Side-chain swaps in a minibinder against the TRUD domain of tRNA pseudouridine synthase D

The target was the TRUD domain of tRNA pseudouridine synthase D from Yersinia pseudotuberculosis serotype O:1b: GVPNYFGSQRFGRGGNNLVQARLWANNEIRVKERSKRSFYLSASRSAMFNLISSHRLAQQLSTTVLEGDALQLSGRGSWFVAQADELATLQQRVTAGELNITAPLPGDSELGTHGEALAFEQACLAEQTELLSLIKRERVEGSRRAVLL

The starting design was a helical minibinder of 90 residues: QSSLEKLRSVLGPKSEEARRLRRRIEKALRKAGVKDPEARFASIKAFMERNPERFNSDSKPEREEALFDLFMSAQEEFGEEAVDGILDVL

The two are predicted to dock like this:
Amino acid sequence: GVPNYFGSQRFGRGGNNLVQARLWANNEIRVKERSKRSFYLSASRSAMFNLISSHRLAQQLSTTVLEGDALQLSGRGSWFVAQADELATLQQRVTAGELNITAPLPGDSELGTHGEALAFEQACLAEQTELLSLIKRERVEGSRRAVLL
Amino acid sequence: QSSLEKLRSVLGPKSEEARRLRRRIEKALRKAGVKDPEARFASIKAFMERNPERFNSDSKPEREEALFDLFMSAQEEFGEEAVDGILDVL
Repeated sequence: GVPNYFGSQRFGRGGNNLVQARLWANNEIRVKERSKRSFYLSASRSAMFNLISSHRLAQQLSTTVLEGDALQLSGRGSWFVAQADELATLQQRVTAGELNITAPLPGDSELGTHGEALAFEQACLAEQTELLSLIKRERVEGSRRAVLL
Repeated sequence: QSSLEKLRSVLGPKSEEARRLRRRIEKALRKAGVKDPEARFASIKAFMERNPERFNSDSKPEREEALFDLFMSAQEEFGEEAVDGILDVL
């Protein structure tokens, strides 16, 4: 499969959409318009998905199931958590194309991963505290997206 | 009224409210240096018409993602200032 990244254009030239989102998150600007709020939240969430997916690819984890991964049946929106005692079987199902490893589009609830996978995702997002806080206070619904197509 | 509903109203049959909203968008586009607002509306409409399954999806997140992609495409075509102005109005 190929990486399922959102295109770099989603963030504006030079990342301006994310710059504005960070200013908003830090209360340095006010964003009153619903369309603009939605736009910046989508840019922020897409950037976090790309960041986590990029780290998985760089660490050769885009096809390797971690304990606690959120695994999605191909063609379905729902997902379940990879248990430590099932990893070998789950890995075979991912290799066969039946299951997809996911990364989050963060929302106001927990990321959905546990254990090793959660620790990985949290480490990837360690410098995104302001954007995560904004997403939470704006009550955006979280979701998961397949890392590979 | 959601941003997608407002956008649809501006691109569809012209009610009094839709005409006022369209005029506000045209003003924002002209302020951003866009000389042909009608061409820009046509581009937006074409994008939506090429992606009906996304914009008509029962999934709100999917509709929101489609709208985001539309505005990103518009940023490439019209410039960031123009899209910022549209978002201020919607």

All structures and binding outcomes described here were computed, and none was measured.

The site was largely helical. Target Phe39 and Ala43 offered a nonpolar surface, bordered by the small polar Ser35 and Ser42 and the positively charged Arg10 and Lys36. In the starting design, binder Phe68, Phe71 and Met72 on helix 5 and Leu87 on helix 6 gathered around target Phe39. Binder Glu65 and Asp69 formed salt bridges with target Arg10, while binder Asp84 and Asp88 paired with target Lys36. Each variant was built from the best design so far, called the reference, and compared with it.

With Met72→Glu/Gln75→Val introduced, the predicted affinity of the binder for the target fell. On helix 5, Met72 had rested against target Gln9, Arg10 and Phe39, while Gln75 had only grazed target Gly12, Asn17 and Phe39. The variant could not be placed reliably, so its new contacts were unknown. A carboxylate is costly to strip of water beside an aromatic ring, and valine favors helices less than glutamine does, so either swap could have contributed. Both were dropped.

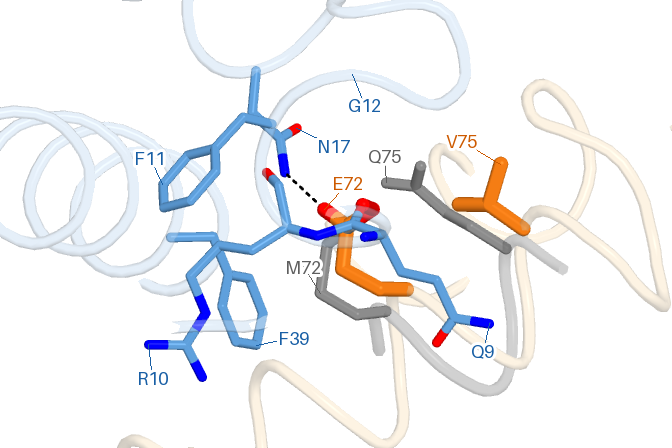
Met72→Glu/Gln75→Val near target Gln9, Arg10 and Phe39, with old side chains in gray, new ones in orange and target residues in blue. In every panel, a dashed line is a polar contact in that particular model; the text follows the consensus of the predictions, so the two can differ.

Predicted affinity after Ile25→Leu/Phe68→Tyr probably stood below that of the reference. Ile25, on helix 2, had made no lasting contact with the target, whereas Phe68 had lain against target Arg10, Phe39, Ser42 and Ala43. Tyrosine keeps the ring but adds a hydroxyl that needs room and a polar partner. No dependable model of the complex showed whether it found them, and the starting design remained the reference.

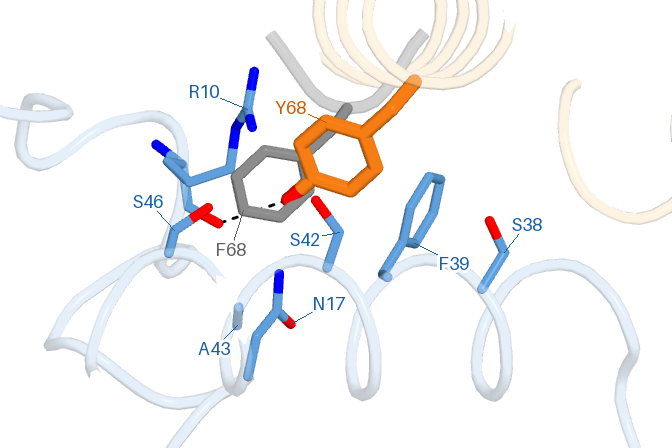
Phe68→Tyr with target Arg10, Phe39, Ser42 and Ala43.

Gln1→Glu/Ser3→Pro/Glu65→Gln was predicted to stabilize the complex with the target. Binder residue 1, previously without a steady partner, gained a backbone hydrogen bond to target Arg34. On helix 1, Pro3 gave up the serine's hydrogen bond to target Ser35 but nestled against both Arg34 and Ser35. On helix 5, Gln65 lost the glutamate's salt bridge to target Arg10 and only brushed target Ser46 and Leu105, and binder Met72 also lost touch with that arginine.

Proline often suits the start of a helix and may have steadied this end of the binder, although the three swaps could not be credited separately. All were carried forward, showing that a design could lose a salt bridge and still fare better.

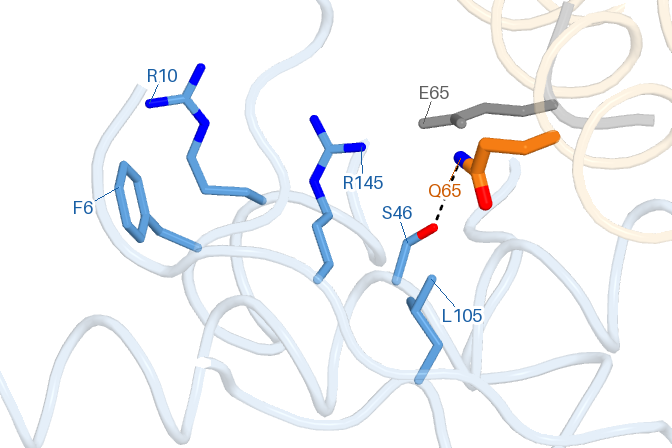
Glu65→Gln among target Phe6, Arg10, Ser46 and Leu105.

The computed outcome of Pro3→Met/Gln65→Glu/Phe68→Tyr was a large loss of binding to the target. In the reference, Pro3 had leaned on target Arg34 and Ser35, Gln65 had lightly touched target Ser46 and Leu105, and Phe68 had covered target Phe39, Ser42, Ala43 and Ser46. The variant had no trustworthy bound arrangement. Losing the rigid proline or returning a charge to position 65 might have hurt, perhaps in combination with the larger ring. None of the swaps was kept.

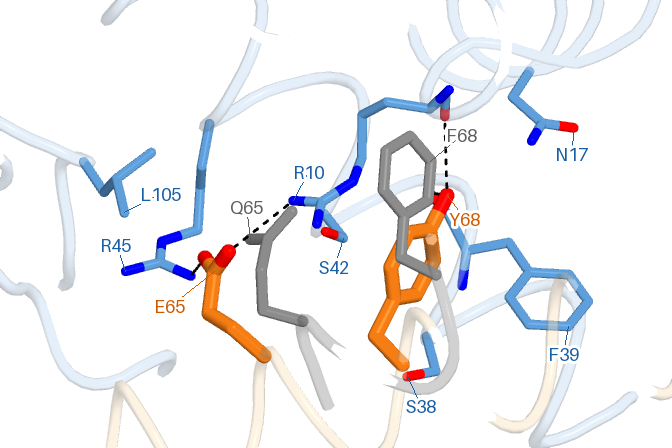
Gln65→Glu/Phe68→Tyr with target Arg10, Phe39, Ser42 and Leu105.

With Ile25→Leu/Phe68→Tyr introduced again, this time alongside Glu1, Pro3 and Gln65, predicted affinity held about steady. Leu25, like the isoleucine, had no regular target partner. Tyr68 retained the packing against target Phe39, Ser42 and Ala43, though not Ser46. Elsewhere, binder Pro61 met target Ser143 and binder Gln65 settled against target Leu105, while binder Arg54 approached the similarly charged target Arg145. The added packing and the repulsion may have offset each other. The reference was unchanged, but a pair of swaps that had seemed harmful in one background was tolerated in another.

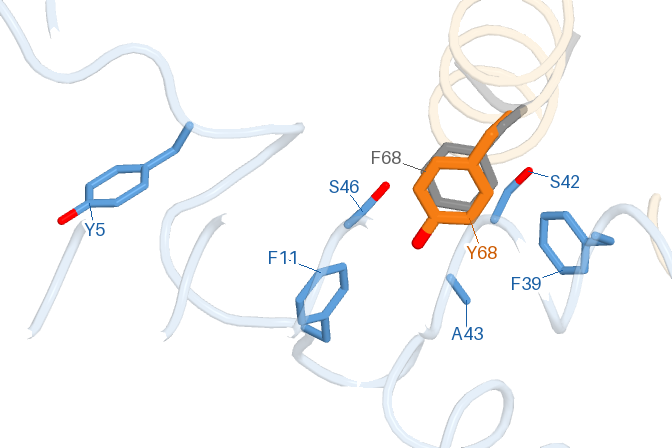
Phe68→Tyr beside target Phe39, Ser42, Ala43 and Ser46.

Modelled affinity after Ala46→Ser/Phe68→Tyr stood above that of the reference. Binder position 46, on helix 3, made no consistent target contact as either residue. Tyr68 again lay on target Phe39, Ser42 and Ala43, and binder Pro61 and Arg54 again drew close to target Ser143 and Arg145, respectively. This time binder Gln65 gained a hydrogen bond to target Ser42, a natural pairing of amide and hydroxyl. Since tyrosine had brought no advantage together with Leu25, the new serine may have helped indirectly, but neither swap was tested alone. Both entered the reference.

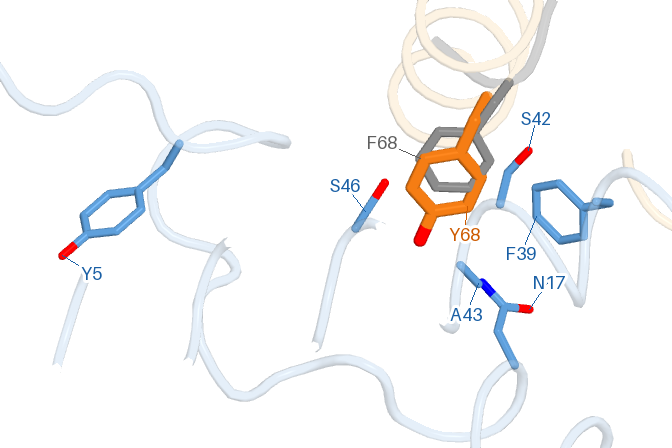
Phe68→Tyr with target Tyr5, Asn17, Phe39, Ser42 and Ala43.

Tyr68→Arg/Leu90→Tyr was predicted to destabilize the complex severely. Tyr68 had covered the patch around target Phe39, and Leu90, the binder's last residue, had made a backbone hydrogen bond to target Ser35. The new contacts could not be established. Putting a flexible, charged arginine in place of a ring on a largely nonpolar patch was a plausible cause, though the bulkier terminal residue could also have interfered. The variant was set aside.

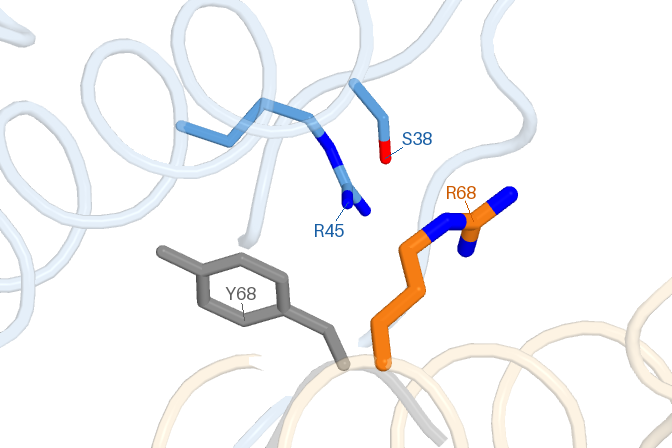
Tyr68→Arg near target Ser38 and Arg45, with the old binder laid onto the new pose.

The predicted outcome of Glu1→Gln/Pro3→Ser/Gln65→Glu was a large loss of binding. These swaps restored three starting residues and left the binder's placement uncertain. In the reference, Glu1 and Pro3 had engaged the stretch at target Arg34 and Ser35, while Gln65 had packed against target Phe6, Ser42 and Leu105 and hydrogen bonded to target Ser42 and Ser46.

Charged glutamate cannot donate a hydrogen bond from its side chain and tolerates burial less well than glutamine, so it may have suited this spot poorly. Every variant combining Glu65 with Tyr68 had failed to find a clear pose, but each also lacked Pro3, which left the cause unresolved. The reference kept Glu1, Pro3 and Gln65.

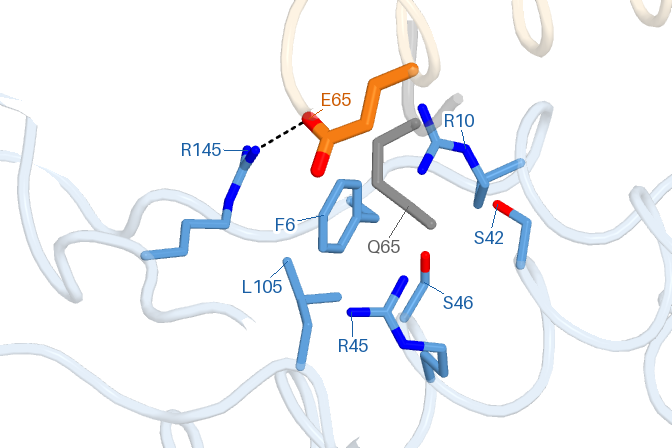
Gln65→Glu among target Phe6, Ser42, Ser46 and Leu105.

With Pro61→Tyr/Leu87→Asp/Leu90→Thr introduced, computed affinity fell sharply. Pro61 on helix 5 had rested on target Glu141 and Ser143, Leu87 had fitted against target Ser35, Lys36 and Phe39, and Leu90 had made its backbone hydrogen bond to target Ser35. No reliable complex emerged. Aspartate is short and charged, and probably could not replace leucine's nonpolar packing even with a lysine nearby. The other swaps may have added to the damage, and all three were discarded.

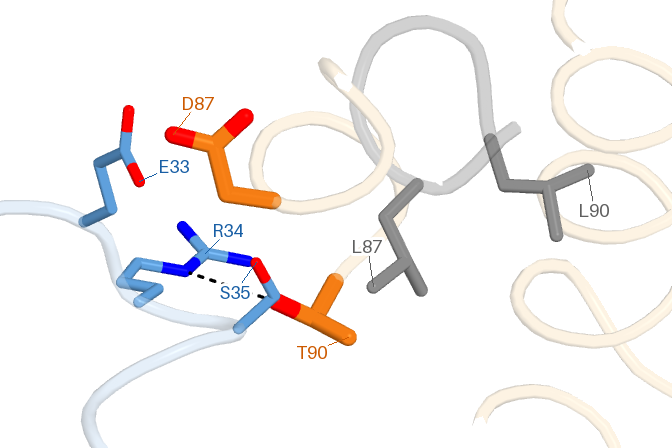
Leu87→Asp/Leu90→Thr near target Glu33, Arg34 and Ser35, with the old binder superimposed on the new pose.

Predicted affinity after Met72→Trp/Asp88→Leu stood far below that of the reference. Met72 had touched target Phe39, and Asp88 had formed a salt bridge with target Lys36 while sitting near the like-charged target Glu33. The variant's own contacts were too uncertain to read. A rigid indole may have crowded the space that methionine filled, and leucine would have removed the attraction to the lysine along with any repulsion from the glutamate. Neither swap was retained.

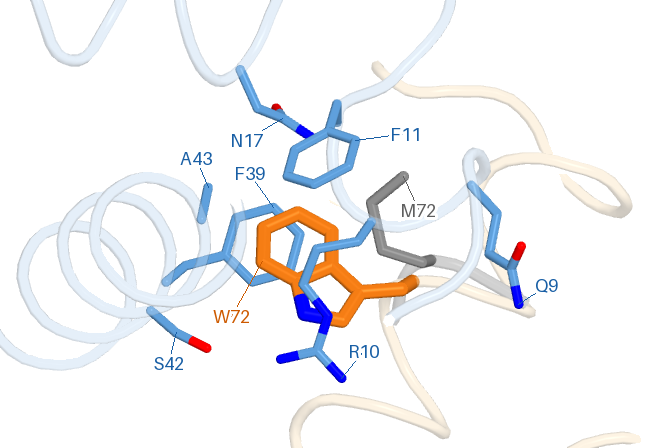
Met72→Trp beside target Gln9, Arg10, Phe11 and Phe39.

Lys14→Ser/Ile86→Phe stabilized the modelled complex. Neither position 14, in a loop, nor position 86, on helix 6, had a steady target contact before or after. Binder Leu90 exchanged its backbone hydrogen bond to target Ser35 for packing against the same residue, which hardly explained the gain. An effect on the binder's own fold was possible. Both swaps joined the reference.

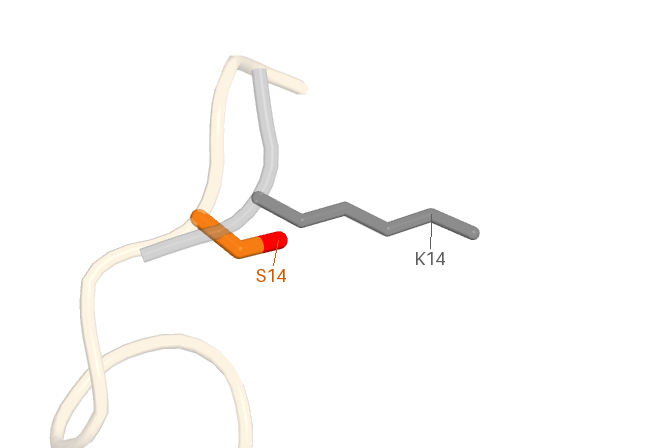
Lys14→Ser, with no target residue close enough to be drawn.

The computed outcome of Glu1→Tyr/Glu76→Asp was no real change in binding. Tyr1 preserved the backbone hydrogen bond to target Arg34, suggesting that this contact depended little on the side chain. On helix 5, Asp76 formed a salt bridge with target Arg13, where Glu76 had lacked a steady partner. Binder Met72 regained contact with target Arg10, but binder Gln65 lost its hydrogen bond to target Ser46. These changes may have cancelled out, and the reference stayed as it was.

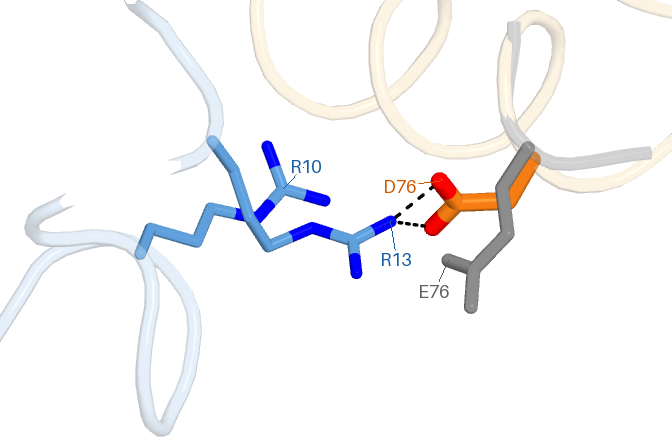
Glu76→Asp with target Arg10 and Arg13.

With Met72→Gln/Glu76→Tyr/Asp88→His introduced, predicted affinity dropped steeply. Glu76 had held no lasting contact, but Met72 had lain against target Phe39 and Asp88 had paired with target Lys36. The variant could not be positioned with confidence. A polar amide beside the ring and the loss of a negative charge beside the lysine were both plausible costs. As positions 72 and 88 had again changed together, their effects could not be separated. The swaps were not carried forward.

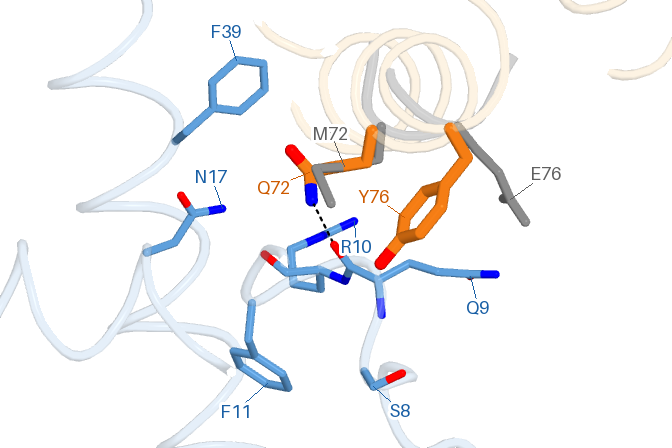
Met72→Gln/Glu76→Tyr near target Gln9, Arg10 and Phe39, with the old binder overlaid on the new pose.

Expected affinity after Lys6→Arg/Gln75→Glu/Leu90→Gln stood far below that of the reference. Lys6 on helix 1 had no regular target partner, Gln75 had skimmed target Asn17 and Phe39, and Leu90 had rested on target Ser35. With no dependable pose, the explanation remained tentative: a new charge near the aromatic patch, or a polar replacement for the terminal leucine, may have disturbed the packing. These swaps were also left out.

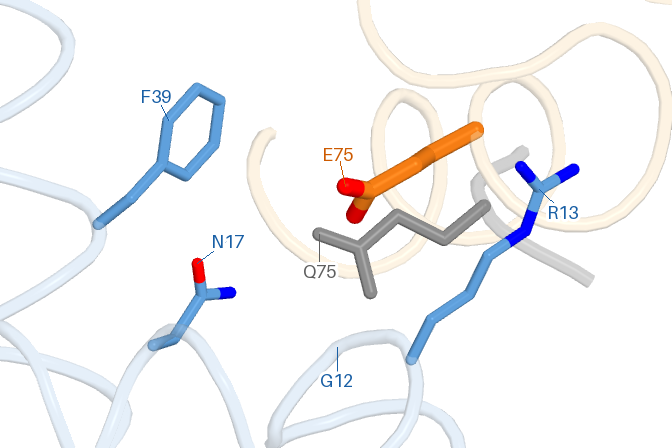
Gln75→Glu among target Gly12, Arg13, Asn17 and Phe39.

The best design overall carried Gln1→Glu/Ser3→Pro/Lys14→Ser/Ala46→Ser/Glu65→Gln/Phe68→Tyr/Ile86→Phe. It was predicted to bind far better than the starting design, with moderate confidence in the modelled interface.

Its sequence was: ESPLEKLRSVLGPSSEEARRLRRRIEKALRKAGVKDPEARFASIKSFMERNPERFNSDSKPEREQALYDLFMSAQEEFGEEAVDGFLDVL

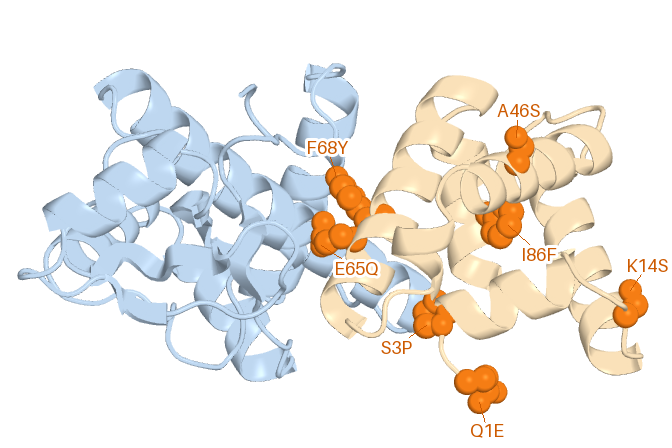
The whole final complex, with the target in pale blue, the binder in pale orange and the side chains that differ from the start as orange spheres.

Taken together, the predictions favored a nonpolar cluster around target Phe39, with aromatic rings at binder positions 68 and 71, a flexible methionine at 72 and a leucine at 87. On one side, they favored a neutral amide at binder position 65, next to target Phe6, Ser46 and Leu105, with binder Pro61 against target Glu141 and Ser143. On the other, binder Pro3 and Leu90 met target Ser35, and the acidic binder Asp84 and Asp88 complemented target Lys36. Positions 71 and 84 were never varied, and the other preferences were inferred from grouped swaps.

The predictions also favored binder Ser14, Ser46 and Phe86 as parts of such groups, although these lay outside the contact surface. They disfavored variants that put charge at binder positions 68, 72, 75 or 87, replaced Met72 with a bulky or polar residue while removing Asp88, or restored Glu65 while giving up Pro3.